# Designing a minibinder for a bacterial single-stranded DNA-binding protein

The target is a single-stranded DNA-binding protein from Erysipelotrichaceae.

Target sequence: MNLFCVVGEIEQKPELKETANGLKVAEVTLKVQRPFVNSEGYYDYDYIPIEMWRGAAETLCAVAEHGTWISAKGRISTRNHEKDGRTYINPVFIAENVKYLK

Starting binder: SNNFKLIMGNIKDLRILRQFKEFLQEQLAETEADIAEVEDPDELEDLEAEAQFYRNKIAITEAAIREVEEEEANQ

The two are predicted to dock like this:
């Protein structure tokens, strides 16, 4: 099983992009509060990047604003990149289903 | 799982919690419908694990909802 499920607030309005093949794509970062205050008396946050494609990306860019709550489920994929002559494998969270919460 | 329970416990807005529960229920219903149609044993195993994942998250979310409802009833 390869599955993630998250609920959180949109950090900033996403930008719709297009690949060379005409496929729509967008990324949004979800701000999720950690469960405990830190030593300074604040809550810390996790910032979780989520990628959407095609119709989901278009809907995201049309309806999403800073502070919009969303629920998403999807799959964890990977991408390779090279830096300083080394290959790195990075996780990519690809949303399959999204609900925009009021 | 313990982290998810703690994160859900920080959400005090019943509208958010209830809508997230509805989302999980929708994903579960879709997965259960796929289970009814699937014949590949490996695909069935993956779908059954996914359904159980949603059931577990629903139970935790329901507990978070009850906690907030109790807090509001005591105000």
């Amino acid at each position: 099983m390869n599955l993630f499920c998250v609920v959180g607030e949109i950090e900033q309005k996403p930008e719709l992009k297009e690949t060379a093949n005409g496929l729509k794509v967008a990324e949004v970062t979800l701000k999720v509060q950690r469960p405990f205050v830190n030593s300074e008396g604040y809550y810390d946050y996790d910032y979780i990047p989520i990628e959407m494609w095609r119709g989901a990306a278009e809907t995201l860019c049309a309806v999403a604003e800073h502070g919009t709550w969303i629920s998403a489920k999807g799959r964890i994929s990977t991408r390779n990149h090279e830096k300083d002559g080394r290959t790195y494998i990075n996780p990519v969270f690809i949303a399959e289903n999204v609900k925009y919460l009021k | 799982s313990n982290n998810f329970k703690l994160i859900m416990g920080n959400i005090k807005d019943l509208r958010i919690l209830r809508q997230f529960k509805e989302f999980l229920q929708e994903q579960l219903a879709e997965t259960e419908a796929d289970i009814a149609e699937v014949e590949d044993p490996d695909e069935l195993e993956d779908l059954e694990a996914e359904a159980q994942f949603y059931r577990n998250k629903i139970a935790i979310t329901e507990a978070a909802i009850r906690e907030v409802e109790e807090e509001e009833a005591n105000q």

All structures and binding effects here are computed rather than measured, so they may be mistaken.

## The first helix and the loops

What does F23Y do to the starting design, our initial reference? F23, in the binder's first helix, rests against target S71, A72, K73, N97, V98 and K99. Predicted affinity decreases sharply. The variant has no reliable pose, so we can only infer that this patch lacks room or a partner for the added hydroxyl.

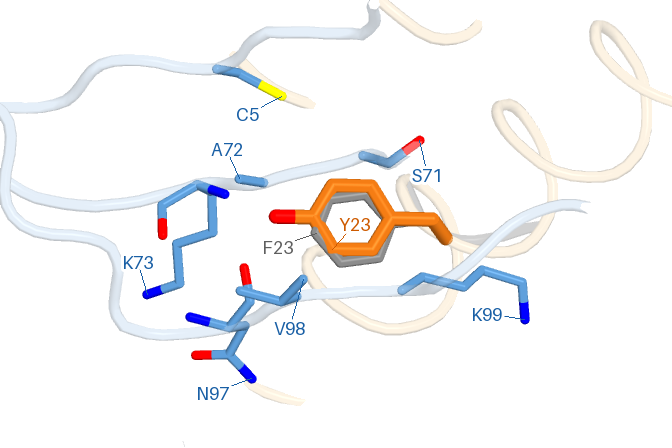
F23Y laid onto the reference pose near target S71, K73 and K99, with the old side chain gray, the new one orange and target residues blue. Only one of the repeated predictions is pictured each time, with dashes for its possible hydrogen bonds; some don't hold up in repeat predictions, and the text doesn't count them.

How does E26Y fare? Binder E26, in the same helix, forms a salt bridge with target K99. The variant is predicted to bind much worse. Its placement is uncertain, but losing the negative charge opposite the lysine is a plausible cause.

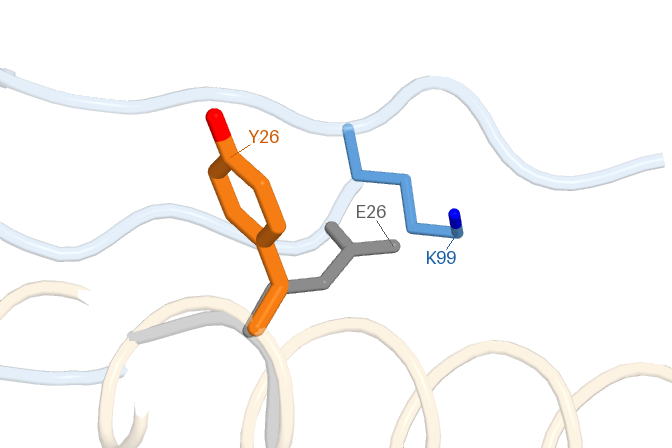
E26Y laid onto the reference pose beside target K99.

What about E26K, which reverses the charge facing target K99? Again the predicted loss is large. No dependable pose emerges. Lysine could repel K99, though the tyrosine result suggests that removing the acid may be enough.

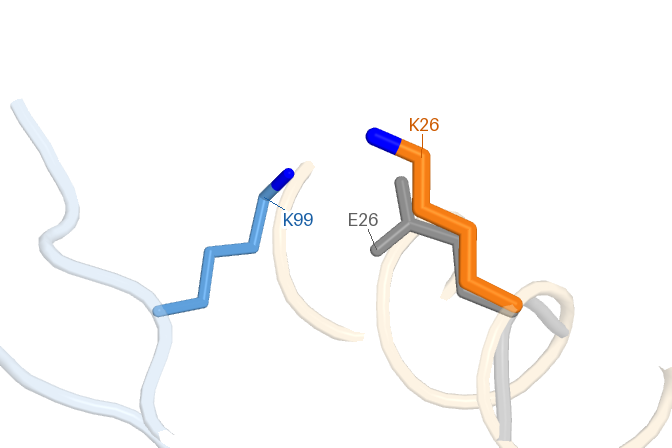
E26K laid onto the reference pose beside target K99.

Does V38T matter? V38 lies in a binder loop and makes no lasting contact with the target. Predicted affinity is essentially unchanged, and the reference stays. The similarly shaped threonine also sits away from the target, which probably explains the indifference.

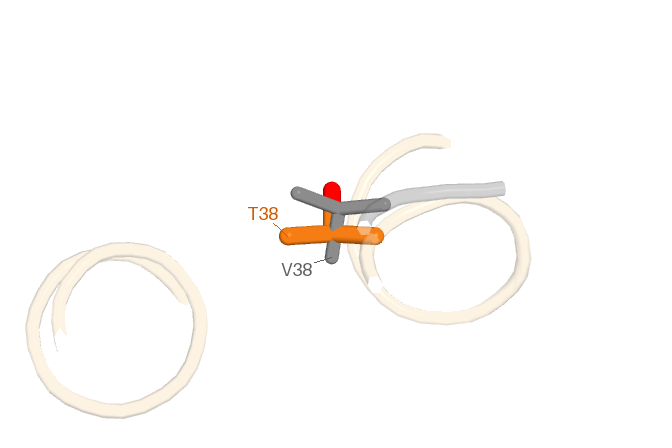
V38T, with no target residue close enough to draw.

What happens when F23W is paired with E30H? Binder F23 covers the target's strands around S71 and N97, while E30, further along the helix, only grazes N97. The modelled interface deteriorates severely. No pose can be trusted. Tryptophan may be too bulky here, but its effect cannot be separated from the histidine's.

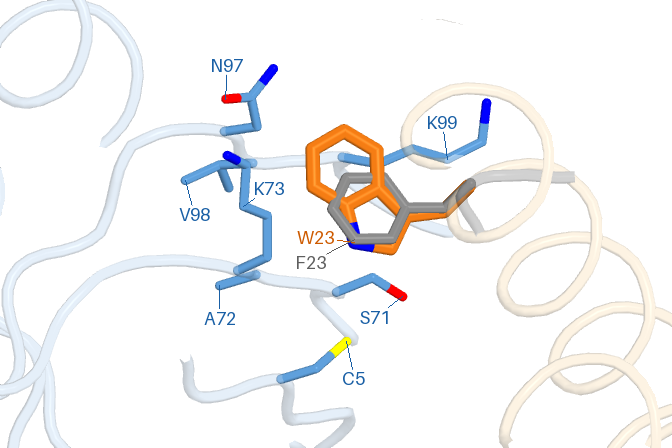
F23W laid onto the reference pose near target S71, K73, N97 and K99.

How does F23M alone compare, replacing the ring that lies across those strands? By the model, this variant is far less likely to bind. It has no convincing placement. Methionine is hydrophobic but flexible, so the site seems to need phenylalanine's flat shape as well as its nonpolar character.

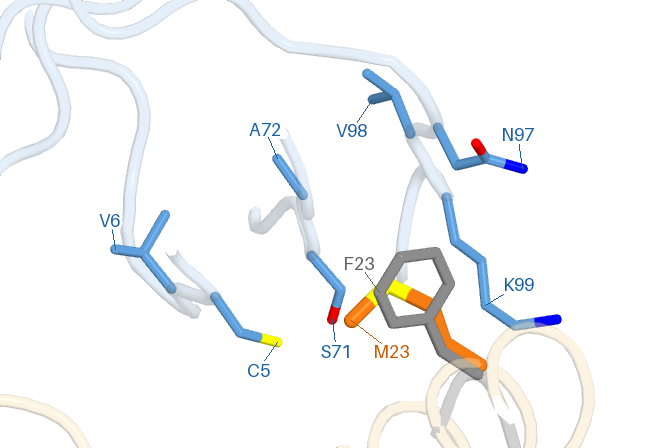
F23M laid onto the reference pose near target S71, A72, N97 and K99.

What is the effect of I16F? I16, in the binder's first helix, nestles against target W69 and L101. Predicted affinity drops steeply. With no settled pose, the reason is a guess: a rigid ring may not fit a space suited to a smaller, branched side chain.

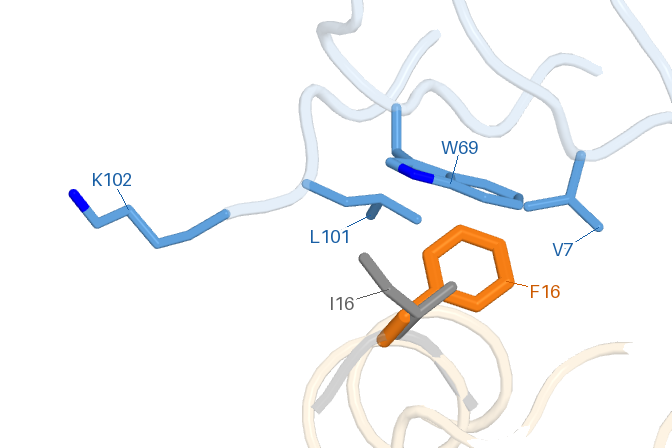
I16F laid onto the reference pose near target W69 and L101.

Where do L6M and F23I lead together? L6, on the binder's strand, touches target P35 and F36, and binder F23 occupies the patch around S71. The result is a large predicted loss. The pose is unresolved and neither substitution is isolated, though the outcome fits the other replacements of F23.

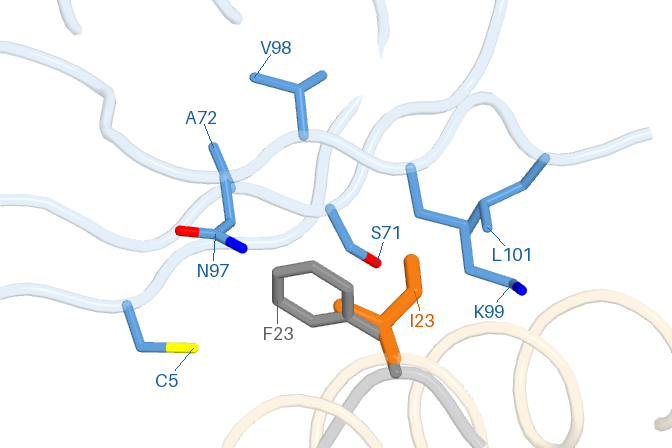
F23I laid onto the reference pose near target S71, A72, N97 and K99.

And N10F with A49V? Binder loop residue N10 hydrogen-bonds to the backbone of target R34, while A49, in the second helix, just brushes target M1. The pair is predicted to bind much worse, so the starting design remains the reference. No reliable pose shows why. Phenylalanine cannot make asparagine's side-chain hydrogen bond, but the valine could also contribute.

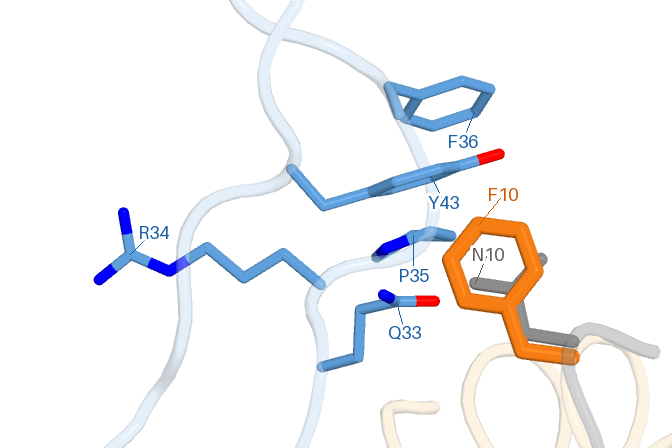
N10F laid onto the reference pose near target Q33, R34 and P35.

## Where the binder meets the target's first strand

What comes of Y54W? Y54, in the binder's second helix, leans on target L3. The modelled interface improves, and this variant becomes the reference. Tryptophan keeps L3 and also reaches target C5 and K73. The broader packing probably outweighs the salt bridge lost between binder E50 and target K73.

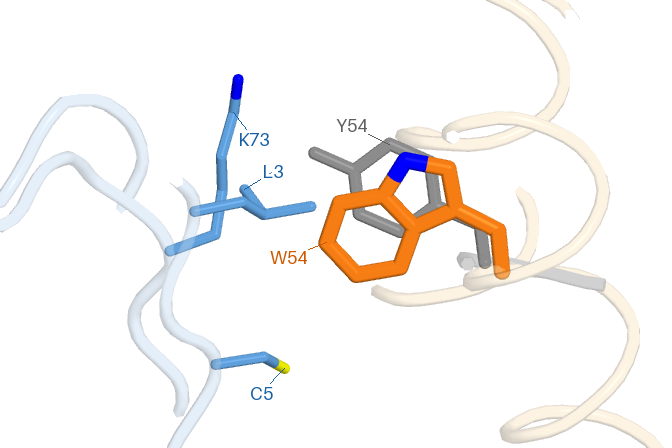
Y54W beside target L3, C5 and K73.

How does the new reference respond to F20Y? F20, in the binder's first helix, sits against target C5, V7 and S71. Predicted affinity decreases greatly. Tyrosine touches the same residues, so the contacts alone do not explain this. Burying a polar hydroxyl on a mostly nonpolar surface may be the cost.

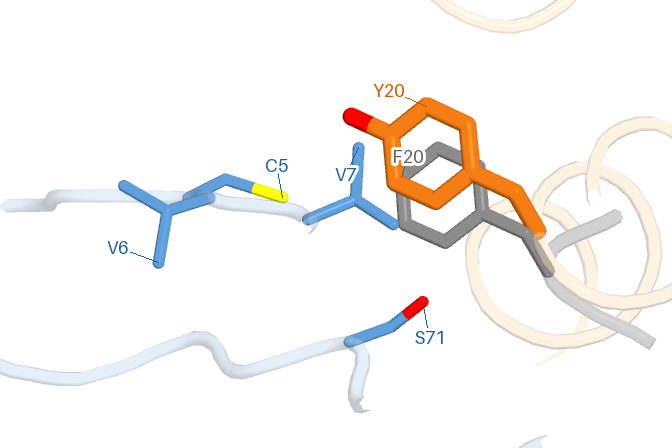
F20Y beside target C5, V6, V7 and S71.

What do K5I and W54L do in combination? K5, on the binder's strand, has no persistent target contact, whereas binder W54 touches target L3, C5 and K73. Predicted affinity increases, and both substitutions enter the reference.

I5 now makes backbone hydrogen bonds with target L3 and C5, and its side chain meets target I76. Binder N3 pairs with the backbone of target M1 and L3, and binder N2 bonds to the M1 backbone. Meanwhile L54 only skims C5 and K73, binder L6 leaves target P35 and F36, and binder F20 loses C5. The binder's strand appears to extend the target's sheet, which would suit strand-favoring isoleucine, but neither substitution can take the credit alone.

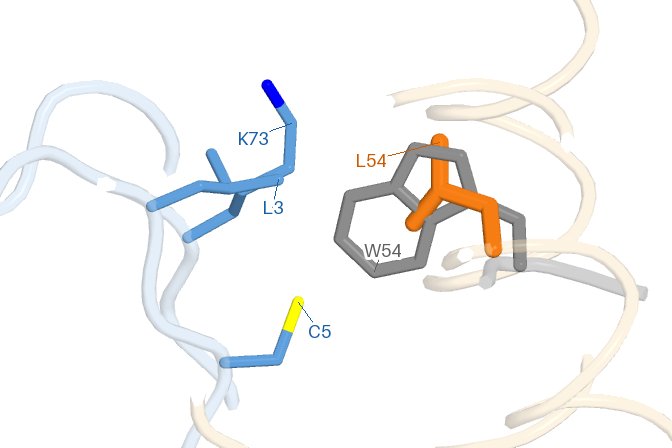
W54L beside target L3, C5 and K73.

Does K57A make a difference? K57, in the binder's second helix, has no stable contact with the target. The variant is predicted to bind better and becomes the reference. Alanine makes no steady contact either, although binder F20 now reaches target V6. The contacts offer little explanation, and the effect may be indirect, perhaps through alanine's preference for helices.

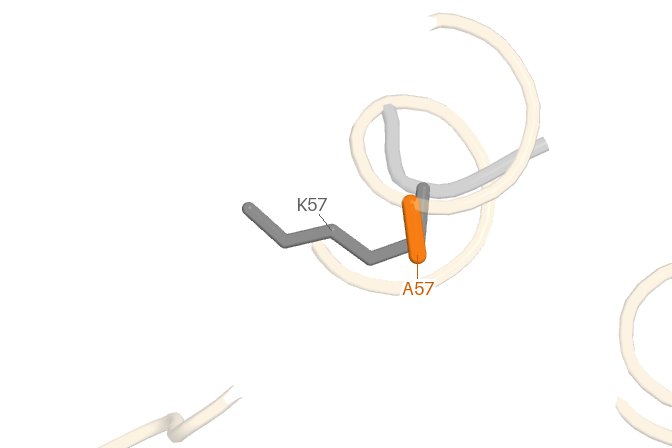
K57A, with no target residue close enough to draw.

## The binder's strand and nearby side chains

What follows from N3V with I5V? Binder N3 pairs with the backbone of target M1 and L3 and hydrogen-bonds to target N2. Binder I5 pairs with target L3 and C5 and touches I76. Predicted affinity holds about level, and the reference is retained. V3 trades the N2 hydrogen bond for packing, V5 still reaches I76, and the backbone pairing survives, probably because it does not directly involve side chains.

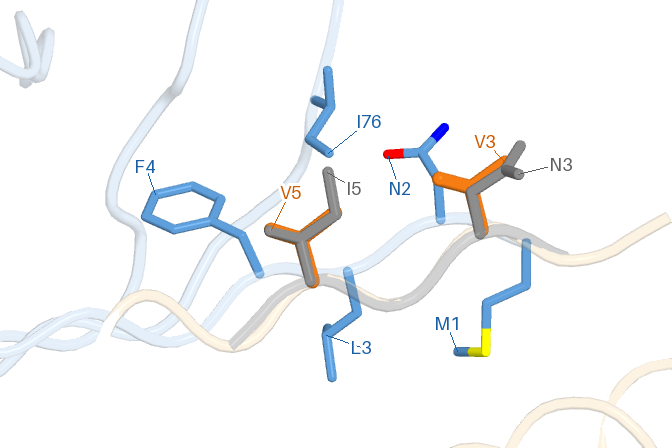
I5V and N3V alongside target M1, N2, L3, F4 and I76.

How about L6F with L24Q? In the reference, both binder leucines, on the strand and first helix respectively, contact target C5. The modelled interface is about as good as before, and neither substitution is kept. Both new residues make only glancing contact with C5, and binder I11 loses target V7. In possible compensation, binder F20 gains target C5, F23 gains V98, and E50 forms a salt bridge with target R75.

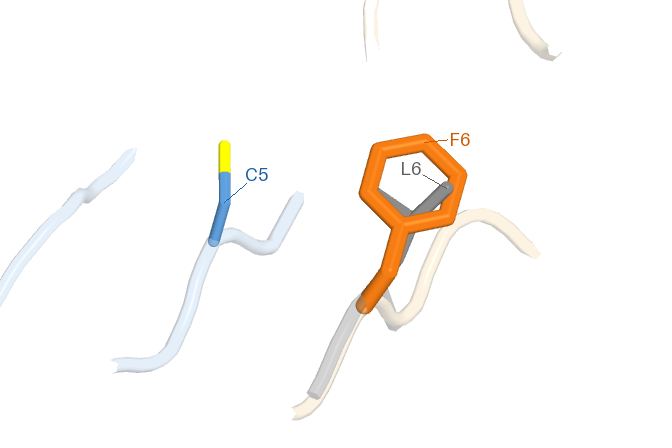
L6F beside target C5.

What changes with I11D and F53K? Binder loop residue I11 lies against target V7 and W69, and F53, in the second helix, covers target L3 and C5. The model makes this variant much less likely to bind, so it is dropped. D11 has no lasting target contact, while K53 keeps L3, loses C5 and hydrogen-bonds to the backbone of target M1. Binder N3 and F4 lose their hold on M1, although binder G9 gains backbone bonds with target V7 and Q33. Putting charges on hydrophobic patches is the likely problem, with each substitution's share unknown.

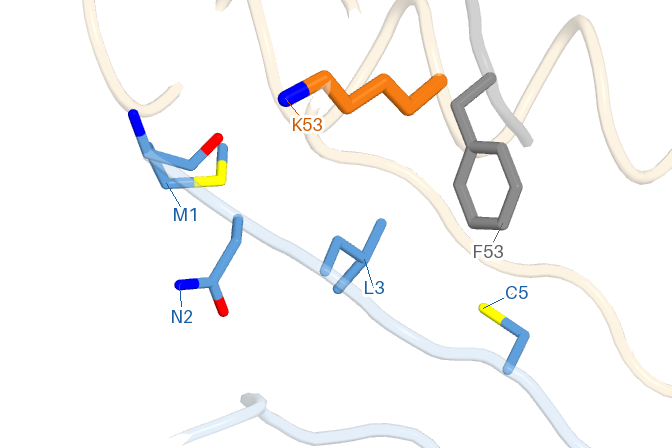
F53K beside target M1, N2, L3 and C5.

What does N3T with I5M bring? Binder N3 and I5 pair with the target's first strand, while also contacting target N2 and I76 respectively. There is no clear predicted gain or loss, and the reference stands. Threonine preserves the hydrogen bonds and leans on target N2, while methionine keeps its pairing and extends to target F4 and F93. Extra contacts evidently need not raise predicted affinity.

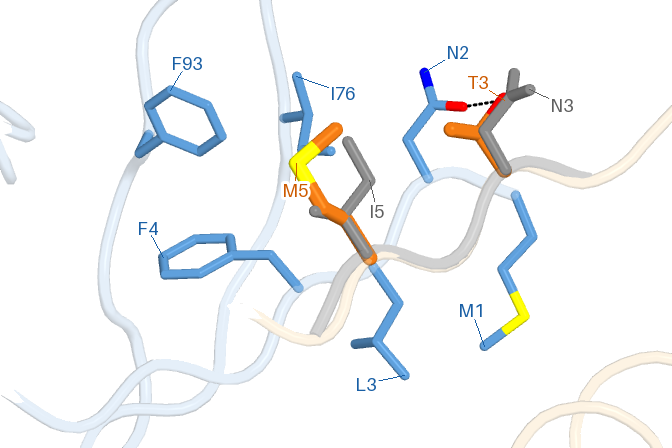
I5M and N3T alongside target N2, L3, F4, I76 and F93.

## The whole complex

The best design overall carries K5I, Y54L and K57A. It is predicted to bind far better than the start, with a confidently modelled interface.

Final binder: SNNFILIMGNIKDLRILRQFKEFLQEQLAETEADIAEVEDPDELEDLEAEAQFLRNAIAITEAAIREVEEEEANQ

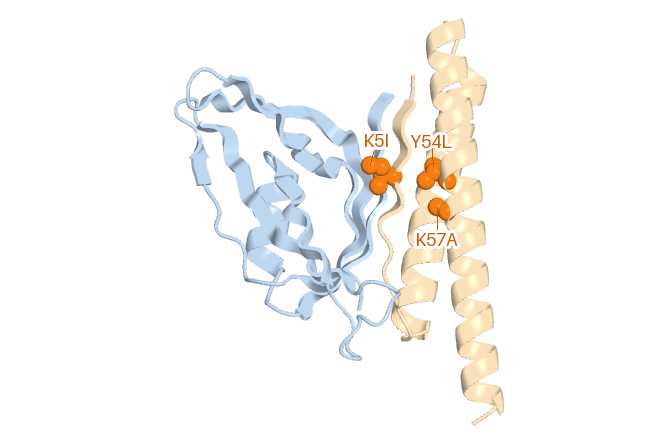
The final complex, with the target pale blue, the binder pale orange and side chains that differ from the start as orange spheres.

## What this target wants

The predictions favor a binder strand whose positions 3, 5 and 7 pair with the backbone of target M1, L3, C5 and V7. Position 5 suits a hydrophobic side chain facing target I76, with isoleucine, valine and methionine comparable in the combinations tried. Position 3 accommodates asparagine, valine or threonine.

In the binder's first helix, they favor isoleucine at 16 against target W69 and L101, phenylalanine at 20 against V7 and S71, and phenylalanine at 23 across the patch around K73 and N97. Glutamate is preferred at 26, although in the final model it is binder E22 that bridges to target K99.

Elsewhere in the binder, the models support keeping polar N10 near target Q33, hydrophobic I11 on V7 and W69, and F53 on L3 and C5, though these were only changed in paired substitutions. Leucine serves at 54 alongside I5, and alanine is favored over lysine at 57.

The predictions argue against adding a hydroxyl at 20 or 23, otherwise reshaping F23, placing a ring at 16, removing the acid at 26, or putting charges at 11 and 53 together.